# Designing a minibinder against CsgC

The target was the curli assembly protein CsgC from Plesiomonas.

Target sequence: MLALLLAGAVQSQIWFTRQQHDQTTDIVTHARSAQTCECSYSVSVNKTGPSGTSRTTQQQDVTLTAGQDQALSTLRFTLSPQDKVHISVKLYQGDTLLSEAQTQIPDTASKQH

Starting binder: MKLTVRVKLPDGSWEEATKELKDEEEAERHIEAAERIFRKYGYIIILRIEGERGRREVIFEPN

This is the structural model for those sequences.
Amino acid sequence: MLALLLAGAVQSQIWFTRQQHDQTTDIVTHARSAQTCECSYSVSVNKTGPSGTSRTTQQQDVTLTAGQDQALSTLRFTLSPQDKVHISVKLYQGDTLLSEAQTQIPDTASKQH
Amino acid sequence: MKLTVRVKLPDGSWEEATKELKDEEEAERHIEAAERIFRKYGYIIILRIEGERGRREVIFEPN
């Protein structure tokens, strides 16, 4: 049961790459599906900081080609040290959730070095 | 592509405007402009961008 669930979870993947420039950070969301699908994805971004809150939601139709790595979105942030950003991306086929991923700035995992 | 912007002013009233947009680059310029106004004045600003195949909503709120 558990091994089957883990294998099922690999049917689609979402991951993030990021690049830091001076005061801007780019986050690119990537996806790969084992099967070609007419899918949709949602992006939720919450940025909080001293001056206030920014909340972004996006929903977009996408065609994923089987086995192909595809960039879904690029998010660009200009951040001060006190700003925090949480990003969540969910991939759907119809009403069925296929995969989801989250990332945050600052990155608590600290794997940049 | 259709942009709707709502702004809540200090007196509690709302203002709303709509505009047809040419492309995503124009949408990004409007979002950036709204962020600058938000940083300067602290109004609640809601932007909605709607197209045939996707939609986006951005909300700026003071603390």
């Amino acid at each position: 049961m558990l091994a089957l669930l883990l294998a099922g979870a690999v049917q689609s993947q979402i991951w993030f790459t990021r690049q830091q420039h001076d005061q801007t950070t780019d986050i690119v969301t990537h996806a790969r599906s084992a099967q070609t699908c007419e899918c949709s994805y949602s992006v939720s971004v919450n940025k909080t900081g001293p001056s206030g809150t920014s909340r972004t939601t996006q929903q977009q139709d996408v065609t994923l080609t089987a086995g192909q790595d595809q960039a879904l979105s690029t998010l660009r942030f200009t951040l001060s040290p006190q700003d925090k950003v949480h990003i969540s991306v969910k991939l759907y086929q119809g009403d069925t959730l296929l995969s989801e991923a989250q990332t945050q700035i600052p990155d608590t995992a600290s794997k940049q070095h | 592509m259709k942009l709707t912007v709502r702004v809540k002013l200090p007196d509690g009233s709302w203002e709303e405007a709509t505009k047809e947009l040419k492309d995503e680059e124009e949408a990004e310029r409007h979002i950036e402009a709204a962020e600058r106004i938000f940083r300067k004045y602290g109004y609640i600003i809601i932007l909605r961008i709607e197209g045939e195949r996707g939609r986006r909503e951005v909300i700026f709120e003071p603390n």

Nothing here was measured in an experiment: all structures and binding effects are computational predictions.

## The pairing strand and a loop off the interface

The first trial made E57N in the binder's fourth strand, where Glu57 paired backbone to backbone with target Thr57. The predicted verdict was strongly destabilizing for binding, so the starting design remained the reference, the best design so far. The mutant could not be placed reliably on the target. Asparagine's low strand propensity may have undermined the pairing, though the lost charge could also have mattered.

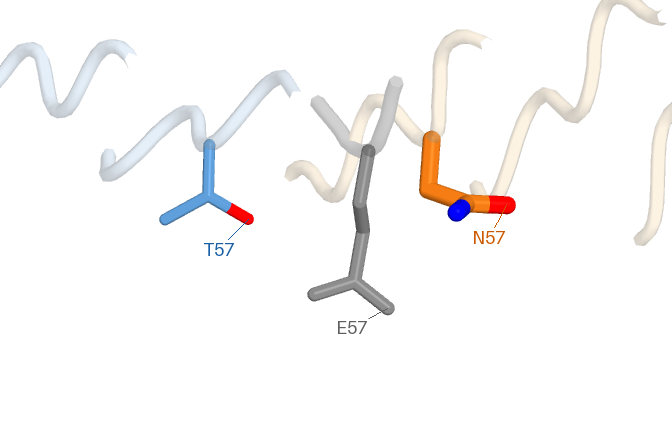
E57N beside target Thr57, with the old side chain in gray, the new one in orange and the target in blue. These views use one predicted model apiece and draw its polar contacts as dashes; the text counts only contacts that most of the models share.

Next, Y43L replaced a loop tyrosine that had no steady contact with the target. This binder was predicted to bind more strongly and became the reference. Leu43 made no steady contact either, and binder Asn63 let go of target Gly49 and Gly52, so the contacts did not explain the gain.

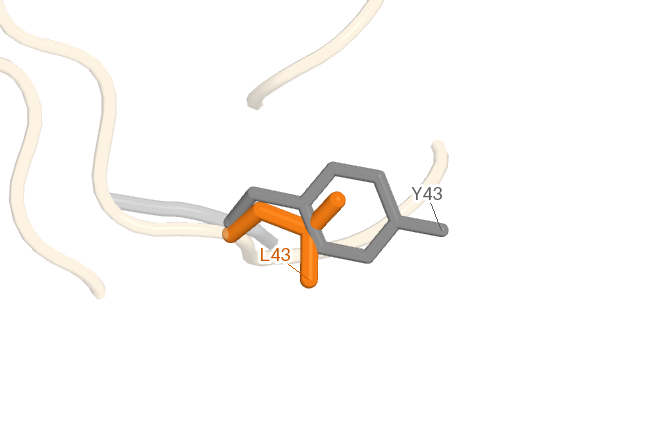
Y43L, with no target residue close enough to draw.

E61Q removed the charge from Glu61, a fourth-strand residue that paired with the backbone of target Thr53 and formed a salt bridge with target Arg55. Per the model, binding moved sharply downward from the reference. Gln61 kept the backbone pairing but lost the salt bridge, the likely cause. Binder Phe38 also came away from target Ser51 and Gly52, while binder Asn63 settled against Gly52.

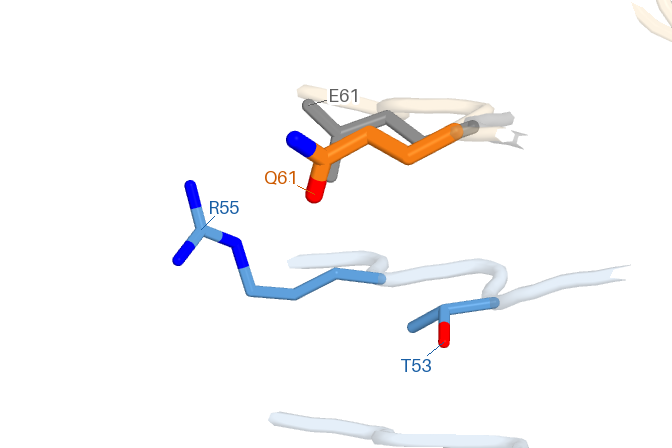
E61Q with target Thr53 and Arg55.

F60V shortened the neighboring Phe60, which rested against target Ser54. If this mutation were made, binding would probably be severely compromised. No dependable bound arrangement emerged. Since valine suits strands well, the likelier problem was losing the large ring, which may have supported both the interface and the binder's fold.

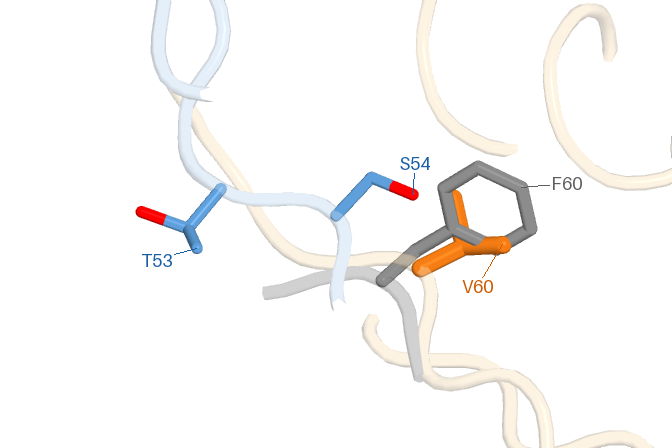
F60V laid onto the earlier design's pose, with target Thr53 and Ser54.

## The helix beside the target loop

I37V trimmed a residue of the binder's helix that had no lasting target contact. By prediction, the mutant should bind about as the reference did, and it was not kept. Val37 also stayed off the target, so the missing methyl group apparently mattered little.

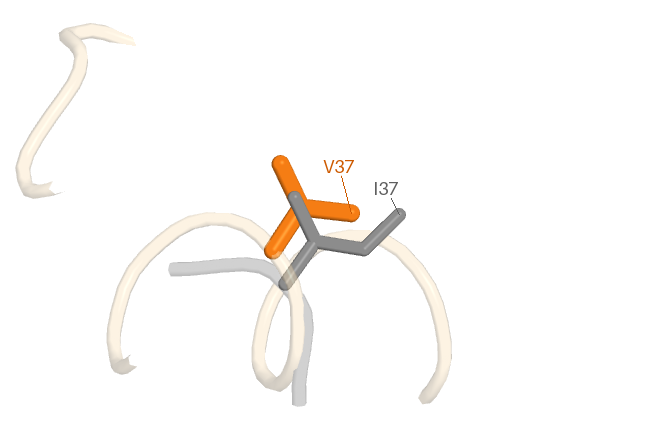
I37V, with no target residue within drawing range.

One position along, F38A removed the ring that lay against target Ser51 and Gly52. In this mutant, predicted binding was diminished. Ala38 no longer reached the target. Binder Arg39 now met Ser51, and binder Asn63 regained target Gly49 and Gly52, without making up the loss. Glycine leaves its backbone exposed, which probably made this patch a good seat for a flat ring.

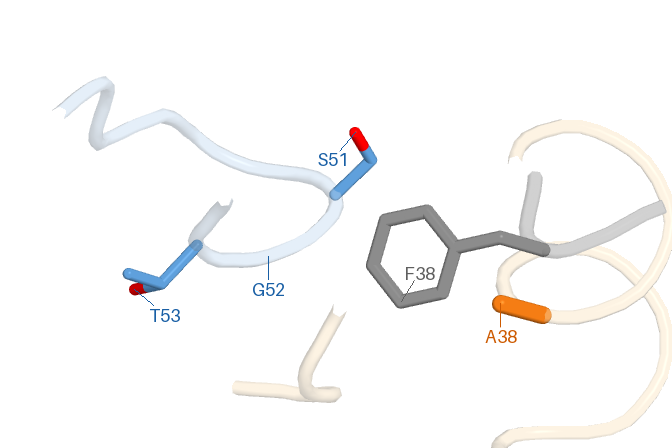
F38A with target Ser51, Gly52 and Thr53.

## Along the pairing strand and its flanking loops

E57L returned to binder Glu57, the backbone partner of target Thr57. The computed verdict was destabilizing for binding, though less severely than for asparagine. Leu57 kept the pairing, and binder Asn63 gained a hydrogen bond to the backbone of target Gly49, so the contacts gave no clear reason. Both replacements removed a negative charge, suggesting that the acid itself was useful.

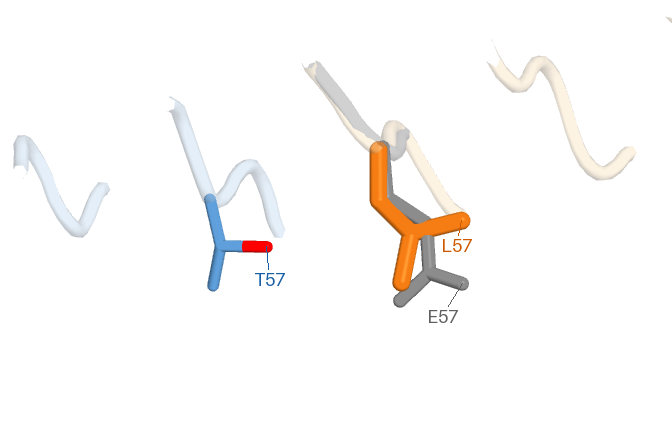
E57L with target Thr57.

The next trial combined R56Q and N63Y. Binder Arg56 lay against target Thr56 and Gln58, while the terminal Asn63 hydrogen-bonded to the backbone of target Pro50. This binder was predicted to bind about as strongly as the reference, and neither mutation was kept. Gln56 retained the same partners. Tyr63 spread over the target from Gly49 to Gly52 and hydrogen-bonded to the Gly49 backbone. Either the broader contact added little or the mutations offset each other.

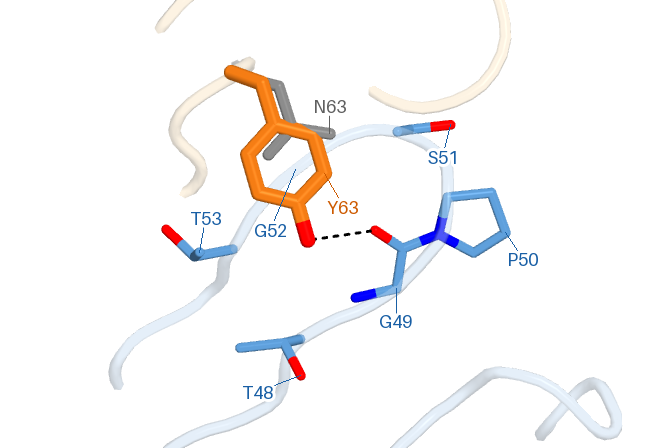
N63Y with the target stretch from Thr48 to Thr53.

V58Q put a polar side chain in the fourth strand, where Val58 touched target Thr56. Modelled binding moved neither up nor down to any clear degree, and the reference stood. Gln58 kept that contact and added a hydrogen bond to target Ser54. Such a bond may only repay the cost of displacing water and immobilizing a flexible side chain.

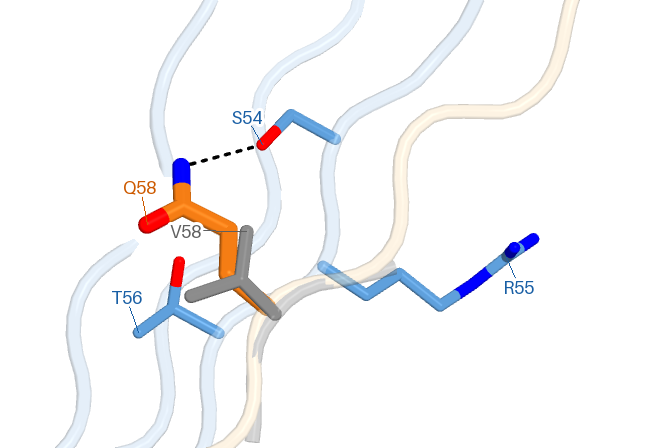
V58Q with target Ser54, Arg55 and Thr56.

R53P changed the loop leading into that strand, where the backbone of binder Arg53 hydrogen-bonded to target Gln60 and to the backbone of target Asp61. With proline there, binding would be expected to suffer badly. Pro53 leaned against Gln60, but the hydrogen bonds were gone. Proline lacks an amide hydrogen and restricts backbone geometry, which probably unfastened this end of the pairing.

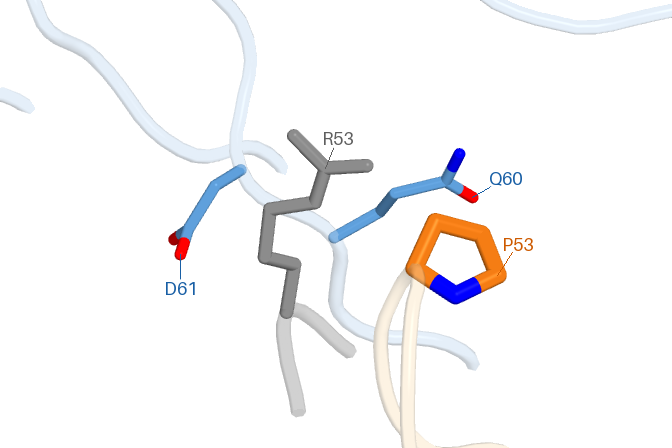
R53P with target Gln60 and Asp61.

## Charged positions on the helix and strands

E15R and R39E reversed two charges together. Glu15, in the binder's second strand, had no steady target contact, while Arg39 in the helix sat near the likewise positive target Lys47. By prediction, the double mutant should bind more avidly than the reference, and both mutations were carried forward. Arg15 stayed off the target, and Glu39 only grazed target Ser51. Relief of repulsion from Lys47 was a plausible reason, but neither mutation was tested alone.

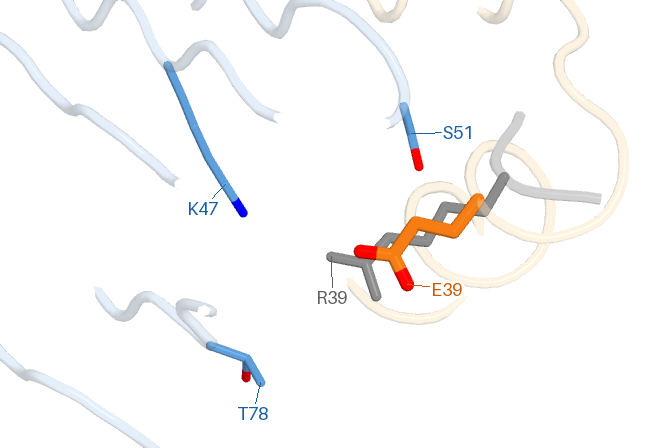
R39E with target Lys47, Ser51 and Thr78.

R56H introduced a ring where binder Arg56 lay across target Thr56 and Gln58. The mutant's computed binding was diminished. His56 touched the same residues, leaving the drop unexplained by contacts, although a short, rigid side chain may have fitted this surface less well than a flexible one.

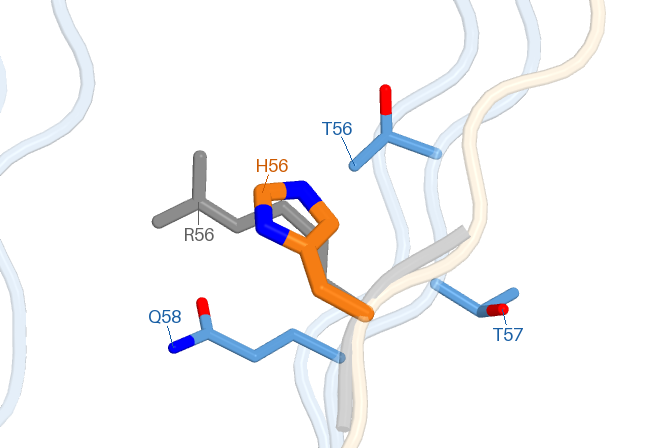
R56H with target Thr56, Thr57 and Gln58.

E32D shortened a helix glutamate that just brushed target Arg76. The predicted verdict was neutral for binding, and the mutation was dropped. Asp32 had no steady target contact, suggesting that the original touch had contributed little.

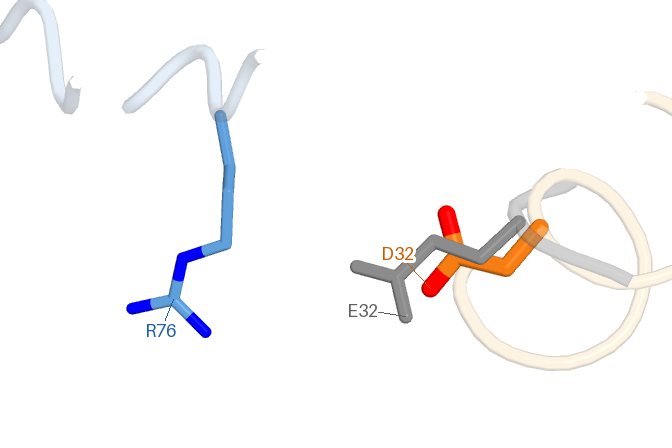
E32D with target Arg76.

E39D similarly shortened binder Glu39, which skimmed target Ser51. This binder was expected to bind about as strongly as the reference, so glutamate stayed. Asp39 formed a hydrogen bond to Ser51 without evident benefit. That fitted the idea that charge mattered more here than side-chain length.

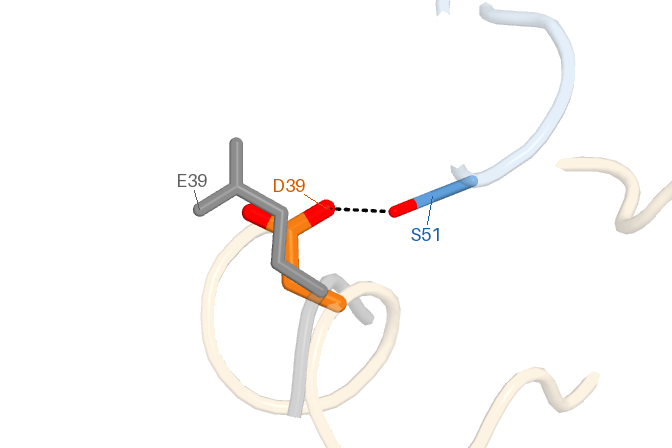
E39D with target Ser51.

## The middle and tip of the pairing strand

R56K exchanged one positive side chain for another at the binder's contact with target Thr56 and Gln58. Per the model, binding moved upward, and this design became the reference. Lys56 had the same partners, so the contacts did not account for the gain. Its slim chain may have settled more easily there. A preference for flexible chains would also fit histidine's loss and the apparent tolerance of glutamine alongside N63Y.

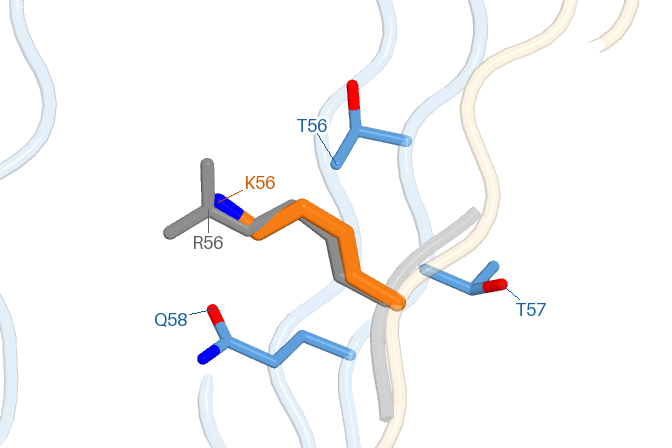
R56K with target Thr56, Thr57 and Gln58.

P62K replaced the proline at the strand's tip, which lightly touched target Ser51 and Gly52. If this mutation were made, binding would probably be compromised, and it was not kept. Lys62 made the same faint contacts, while binder Asn63 gained hydrogen bonds to target Gly49 and Thr53 and a contact with Gly52. These did not explain the loss, but proline's rigidity may have steadied the end of the strand.

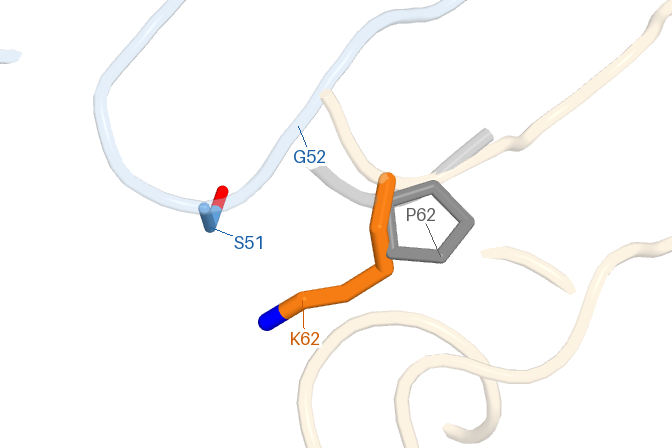
P62K with target Ser51 and Gly52.

## The whole interface

The best design carried E15R, R39E, Y43L and R56K. It was predicted to bind far better than the start, with a confidently modelled interface.

Final binder: MKLTVRVKLPDGSWREATKELKDEEEAERHIEAAERIFEKYGLIIILRIEGERGRKEVIFEPN

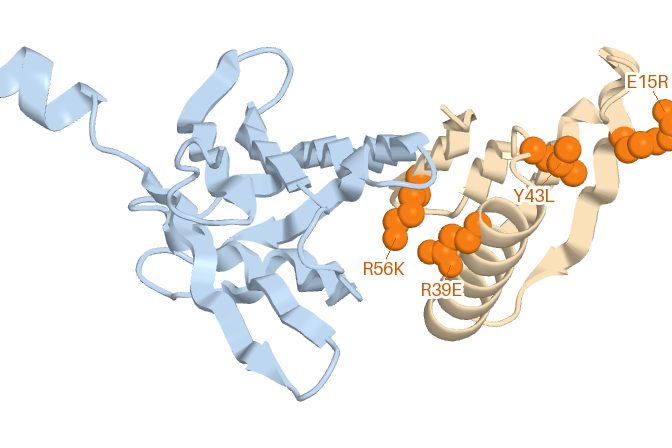
The final complex, with the target in pale blue, the binder in pale orange and the side chains that differ from the start as orange spheres.

The predictions favored a binder that paired edge to edge with the target strand from Thr53 to Asp61. Binder positions 53, 55, 57, 59 and 61 supplied the backbone hydrogen bonds, and side chains mattered there too: glutamate was preferred at 57, and at 61, where it bridged to target Arg55. Between them, the predictions favored a flexible lysine at 56 and a large aromatic at 60, while 58 accepted valine or glutamine.

On the binder's helix, they favored Phe38 over target Ser51 and Gly52. Near target Lys47, the best design kept the salt bridge from Glu35, which was never varied, and had an acid at 39, introduced together with Arg15. Off the interface, leucine was preferred to tyrosine at 43.

The changes to avoid, by these predictions, were proline at 53, histidine at 56, neutralizing Glu57 or Glu61, shrinking Phe38 or Phe60, and trading Pro62 for lysine. Extra hydrogen bonds to the target's serines brought no predicted gain.